Designing a minibinder against a Methanobrevibacter phage protein

A tyrosine stood on a short helix of the target, just past the end of a beta strand, offering both an aromatic ring and a hydroxyl group to a partner. The target was an HK97 gp10 family phage protein from Methanobrevibacter, possibly a single domain of it, and the partner was an 89-residue minibinder. All structures here were predicted, and every verdict on binding was computed from them, not measured.

Target sequence: MVANFSIDIKFNPSYFKKLGLDKKHGFDDALDAAVDHAIHDAENICRREAPIDTGNLRRSIHKRKPGKAQGELTARGAPYWVYLQYGTSKMDANPFVTRTARRVKPKVQEYVLEELRHAVILD

Starting binder: MLEEILRELLEEAESVEELEERMEEYDDEGYDIAILLLIRAVESDERVVDPGLIAIRRRGERVALYDWEREYENGRKVDWRLRPVRRRR

The predicted pose of the binder on its target:
Amino acid sequence: MVANFSIDIKFNPSYFKKLGLDKKHGFDDALDAAVDHAIHDAENICRREAPIDTGNLRRSIHKRKPGKAQGELTARGAPYWVYLQYGTSKMDANPFVTRTARRVKPKVQEYVLEELRHAVILD
Amino acid sequence: MLEEILRELLEEAESVEELEERMEEYDDEGYDIAILLLIRAVESDERVVDPGLIAIRRRGERVALYDWEREYENGRKVDWRLRPVRRRR
């Protein structure tokens, strides 16, 4: 049984450099802020998506900041999340972790695209 | 044409690391390919879902952005999808 799940959000600066997107003043800080906003959204989404009668699980979901332009969402102390996520022979799956990751993606994309608009190289 | 390159890469590479290696081969052919955003959802020791953004251009031309997702089971790719990004604002 897996004790924790995680959702990690990270930008890869070398790829932004490859396309010339990292030259403007404050770009690294803007990406850092975008990740912070995204992981905050992911925390709220994940807590909302967790099954309604799982208050301990919801309270166990926390964001962390492992480094600049990095965000991590995980839960501690609620190992039963795996049965909720994948279901059992008597309980239908409720893949709230997968839903969270997929729902946070367009939000992260929006934050990044706003920063790329200021870089003026995509179109 | 650019989408076909990305679809081939996604189909042939079994990991993000292998994908990045193959992307470097296209660099010699005049293409810039970049994984701009990687979200990694580790759902269990056995299951990972990687949504994100990938960009490609022929050098000197406009960048095309794609919304992508890959799923892994026990380190083996089991599914992927790719679609163009349409920026709303």

In the starting model that tyrosine, target Y15, donated or accepted a hydrogen bond at binder E20 and lay against binder M23, A34, I35 and L36. The binder's first strand ran alongside the target's strand, pairing the backbones of binder L38, R40 and V42 with target K10, D8 and S6. On the binder's fourth strand, D67 formed a salt bridge with target K105, while E69 and E71 bridged to target R102. Each design was compared with the baseline, the best sequence up to that point.

Following L36Y/L65K, the target was predicted to be bound far worse than by the baseline. Binder L36, on the first strand, had rested against target Y15 and F16, while binder L65, on the fourth, only grazed target L113. The variant could not be placed reliably on the target. A bulky ring might have crowded the site, or the lysine might have been ill suited to nonpolar surroundings, but neither replacement could be blamed alone.

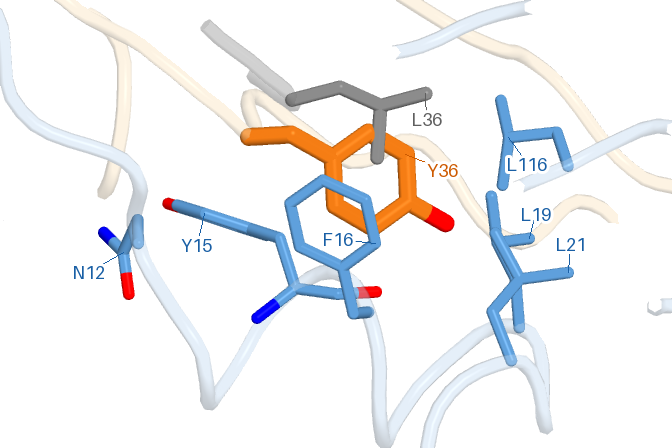
Binder L36Y laid onto the earlier pose, with the old side chain gray, the new one orange, and target N12, Y15, F16, L19, L21 and L116 blue. The close-ups each come from a single predicted structure, whose polar contacts are dashed; some don't hold up in repeat predictions, and the text doesn't count them.

With L36V/D45N, predicted binding went down. The shorter valine still reached target F16 but no longer Y15, and binder E20 and I35 lost their hold on that tyrosine too. Binder loop position 45 had no lasting contact in either form, making the valine the likelier, though unproven, cause.

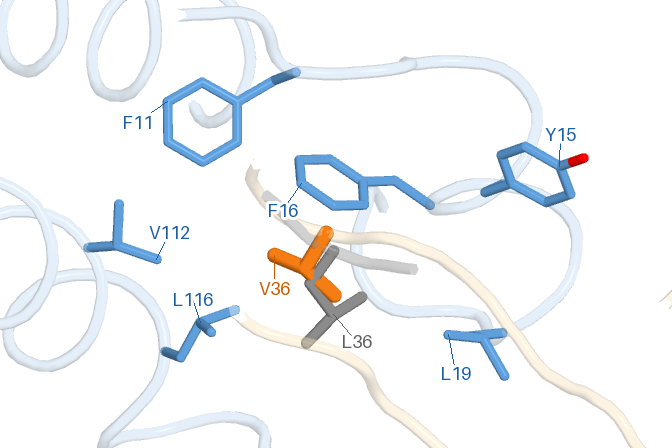
Binder L36V near target F11, Y15, F16 and L19.

The computed effect of L38Q/A64R on binding was positive. On the binder's first strand, Q38 kept the backbone pairing with target K10 and added a hydrogen bond to target N12. On the fourth, where A64 had made no steady contact, the long arginine lay against target I121 and formed a salt bridge with D123. Binder V85 also gained a backbone pairing with target D123. Either replacement could have supplied the benefit, and both entered the baseline.

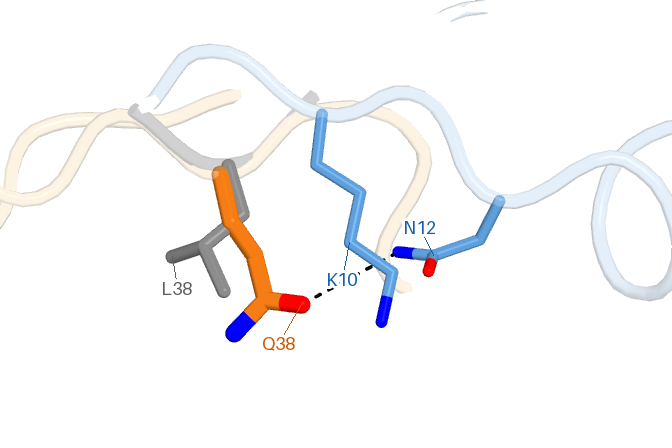
Binder L38Q beside target K10 and N12.

The E8R mutant was expected to bind about as the baseline did, and was not kept. Position 8, on the binder's first helix, made no steady target contact with either charge. The hydrogen bond from binder Q38 to target N12 disappeared without evident cost, suggesting that it contributed little.

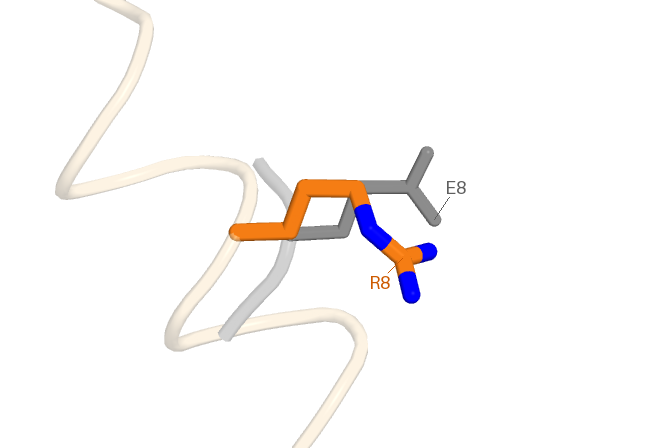
Binder E8R, with no target residue close enough to draw.

The Y66F variant was essentially no different from the baseline in modelled binding, so the tyrosine stayed. Although this residue lay on the binder's fourth strand next to D67, neither ring engaged the target, which probably explained why the hydroxyl was dispensable.

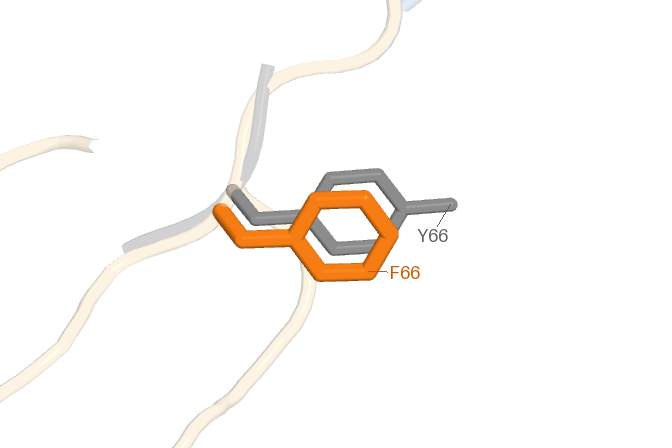
Binder Y66F, with no target residue near enough to show.

With I39E on the binder, predicted affinity fell far below the baseline's. The first-strand isoleucine had nestled between target I9 on the strand and V104 and K105 along the helical stretch. Glutamate touched target V108 instead, and the backbone bonds from binder I35 and L36 to target N12 were lost. Burying a carboxylate strips away its water, a penalty that plausibly unsettled the strand pairing.

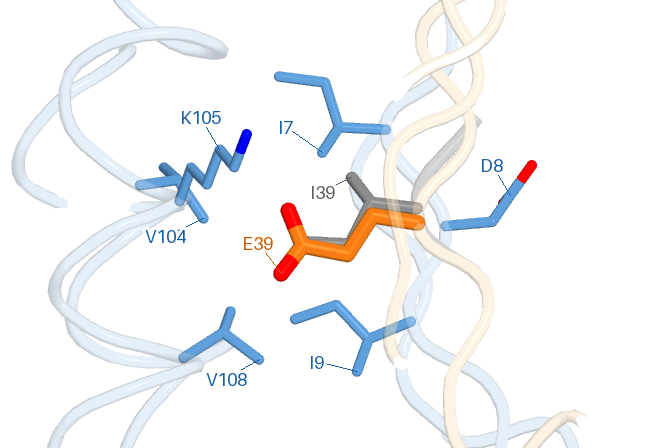
Binder I39E among target I7, I9, V104, K105 and V108.

After V63Y/D67Q, the target was expected to be held far more weakly. Binder V63, in a loop, had fitted among target L19, L21 and V120 while pairing its backbone with target I121, and binder D67 had bridged to target K105. No trustworthy arrangement of the complex emerged. Overfilling the nonpolar cluster, removing the charge, or both could have been responsible.

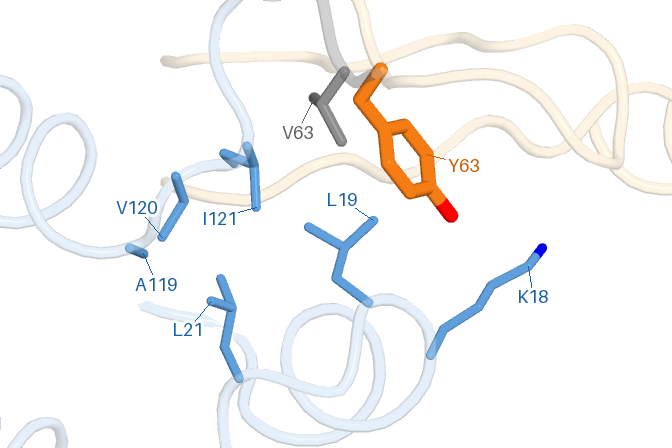
Binder V63Y near target L19, L21, V120 and I121.

For D67Y alone, computed binding went down steeply. The tyrosine gave up the salt bridge to target K105, leaned on target Q109 and L113, and hydrogen-bonded to target E110. The binder shifted, losing backbone bonds to target N12 and the contact between its D32 and target L19. The new contacts apparently could not repay the loss of the charge pair and the original seating.

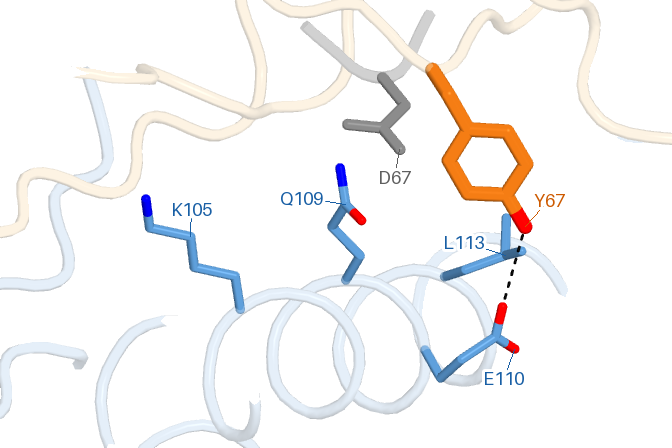
Binder D67Y with target K105, Q109, E110 and L113.

The predicted effect of R62E was neutral, and the baseline stood. The binder's loop arginine had touched target I121 and hydrogen-bonded to the backbone of target V120. Glutamate kept only the I121 contact, so neither that bond nor the positive charge seemed essential.

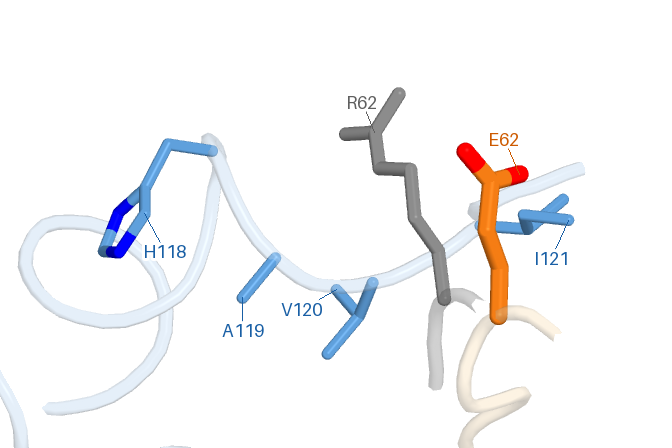
Binder R62E beside target H118, A119, V120 and I121.

The D67E/V85I mutant was predicted to bind much as the baseline did, and was set aside. Binder E67 preserved the salt bridge to target K105, and its longer chain also touched target Q109. Binder I85, in a loop, retained valine's contacts with target L113 and L122 and its backbone pairing with D123. Both replacements conserved their side-chain chemistry, a likely reason that the extra carbon in each was tolerated.

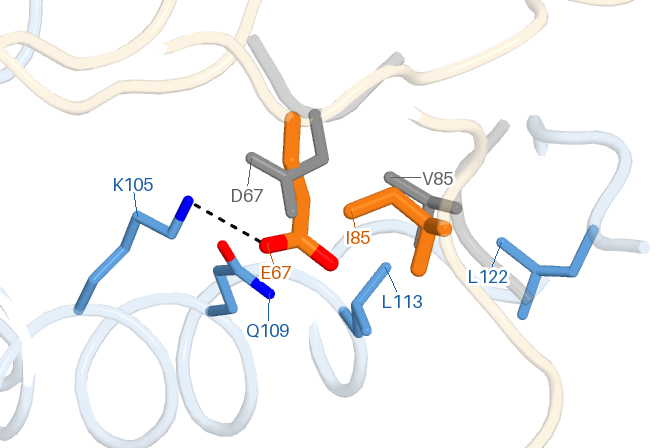
Binder D67E/V85I with target K105, Q109, L113 and L122.

The R62H variant was, by prediction, about as strong a binder as the baseline, which stayed unchanged. Like glutamate, histidine remained against target I121 and lost the bond to the V120 backbone. This loop position appeared to accept quite different side chains.

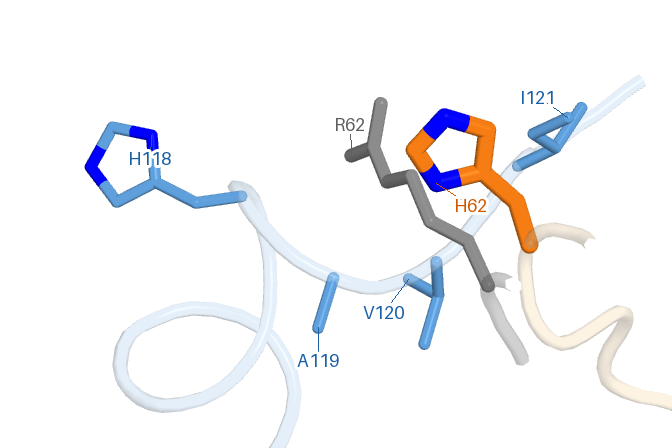
Binder R62H beside target H118, A119, V120 and I121.

With Q38Y on the binder, modelled affinity decreased. Tyrosine kept the backbone pairing with target K10 but not the hydrogen bond to target N12. That bond had vanished harmlessly in other designs, so the wider losses may have mattered more: binder I35, R57 and V85 lost hydrogen bonds to target N12, K18 and D123, respectively. The large ring perhaps disturbed how the binder sat.

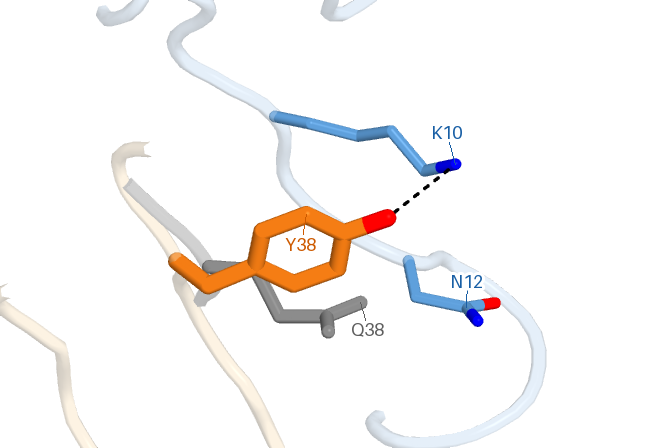
Binder Q38Y beside target K10 and N12.

Following L36V, now on its own, the target was predicted to be bound worse than by the baseline. Valine again kept target F16 and lost Y15, and its backbone pairing with target N12 went too. This replacement was therefore enough to do harm without D45N. Leucine's extra reach seemed necessary to meet both aromatic rings.

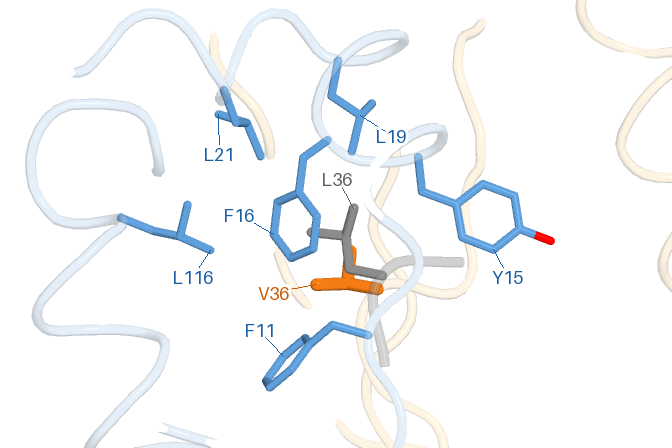
Binder L36V near target F11, Y15, F16, L19 and L21.

With L37Q/E43L, computed binding stayed put, and neither first-strand replacement was carried forward. Binder Q37 lay against target F11 and V108, as leucine had. Binder L43 exchanged glutamate's hydrogen bond to target T98 for nonpolar contacts with target Y86 and V97. Both changes may have been harmless, or a gain at one may have hidden a loss at the other.

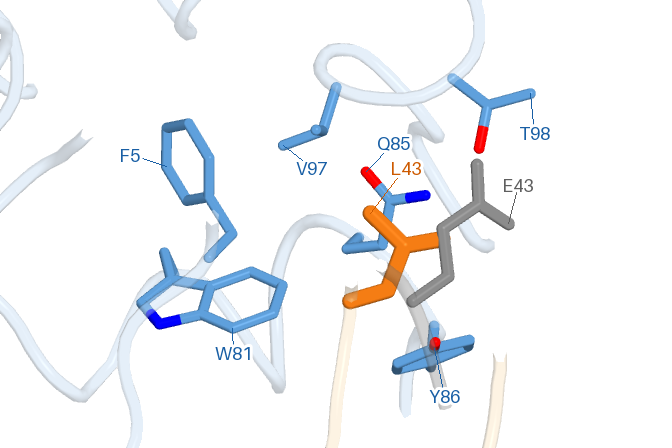
Binder E43L near target F5, Y86, V97 and T98.

The modelled effect of R40L on binding was neutral, so arginine remained. Both residues paired with target D8 through the backbone. Such bonds between strands do not involve the side chain, which probably explained why the positive charge could be spared even beside an aspartate.

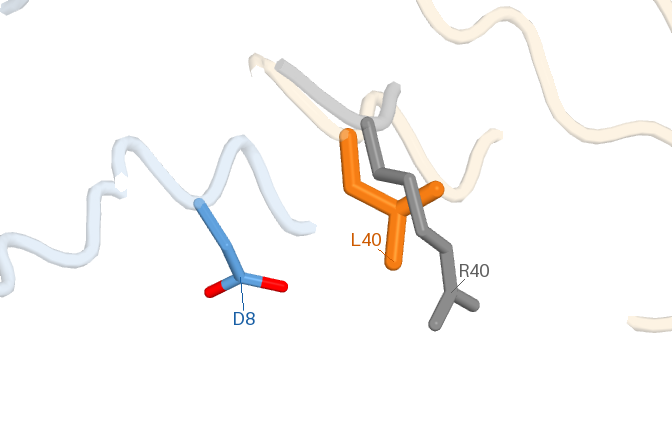
Binder R40L beside target D8.

The R57E mutant was expected to bind far less avidly than the baseline. From the binder's third strand, arginine had hydrogen-bonded to the backbone of target K18 and L19 and lain along L19. Glutamate made no lasting contact, and the salt bridge from binder D27 to target K18 also went, as did contacts with target Y15 and L19 from binder M23 and D32. The end of a helix exposes carbonyl oxygens, which would be expected to welcome arginine's hydrogen-bond donors and repel a carboxylate.

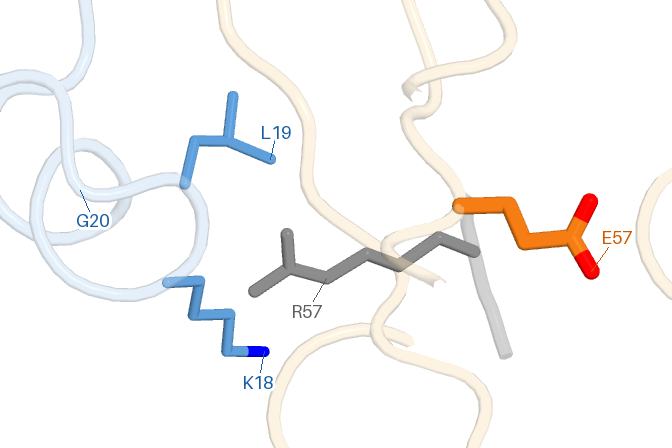
Binder R57E near target K18, L19 and G20.

The A34G variant was predicted to be a stronger binder and became the baseline. The first-strand alanine had pressed against target Y15 and L19, whereas glycine only brushed them. Binder L36 gained a contact with target L21, while binder E71 lost its salt bridge to target R102. Removing the methyl group may have let the neighbors settle more comfortably, but the contacts did not clearly explain the gain.

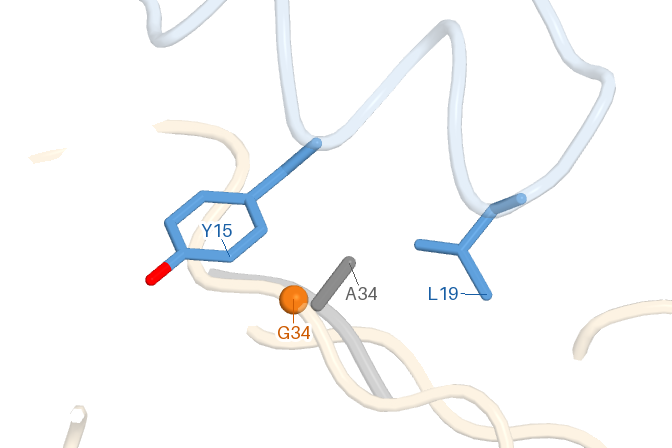
Binder A34G beside target Y15 and L19.

With D67H on the binder, computed affinity decreased relative to the new baseline. Histidine hydrogen-bonded to target K105 and Q109 and rested against Q109, but the salt bridge was gone. As with tyrosine, a largely neutral side chain seemed a poor substitute for an acid facing this lysine.

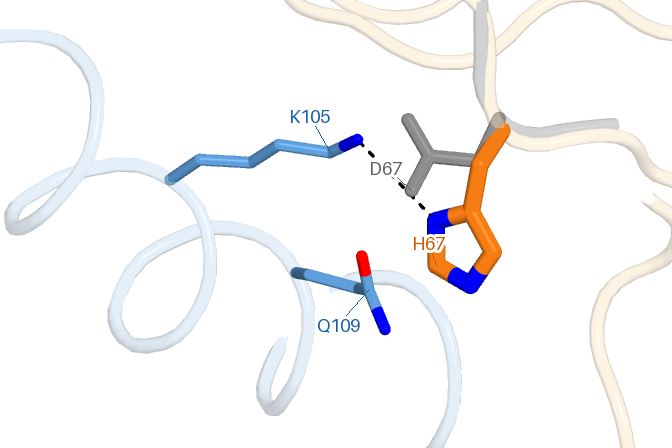
Binder D67H beside target K105 and Q109.

Following P51M, the target was predicted to be bound better, and the replacement was kept. Proline, on the binder's second strand, had touched only target K105, while methionine stretched along target A101, R102 and K105. Nearby, binder A41 gained contact with target V97, and binder E43 with target P95 and the backbone of F96. The flexible, nonpolar chain probably suited a helix surface made of alanine and the hydrocarbon stems of basic residues.

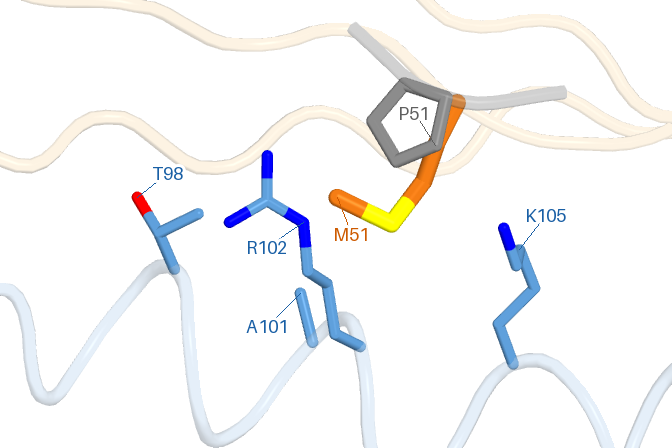
Binder P51M along target T98, A101, R102 and K105.

The best design overall was A34G/L38Q/P51M/A64R, which had a confidently modelled interface and was predicted to bind far better than the start.

Final binder: MLEEILRELLEEAESVEELEERMEEYDDEGYDIGILLQIRAVESDERVVDMGLIAIRRRGERVRLYDWEREYENGRKVDWRLRPVRRRR

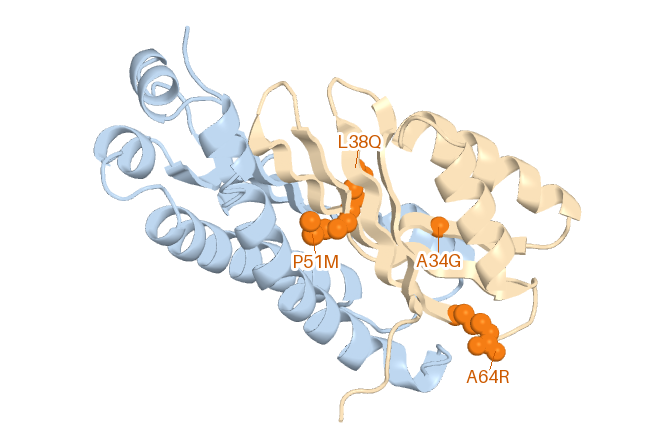
The whole final complex, with the target pale blue, the binder pale orange, and the side chains that differ from the start as orange spheres.

For this target, the predictions favored a binder strand paired with the target's backbone from S6 to N12 and anchored by well-fitted nonpolar side chains: leucine at binder position 36 against target Y15 and F16, and isoleucine at 39 against target I9. They preferred glycine to alanine at binder position 34, and methionine to proline at 51. Binder Q38 and R64 were favored as a pair, although their respective bonds to target N12 and D123 were absent from the final model.

Charge appeared to matter at particular places, with arginine favored at binder position 57, facing the backbone of target K18 and L19, and an acid at 67, facing target K105. Binder positions 8, 40, 62 and 66 tolerated the replacements tried. On the binder, the predictions argued against shortening L36, putting an acid at 39 or 57, placing tyrosine at 38, or trading the acid at 67 for a ring, even one that brought new contacts.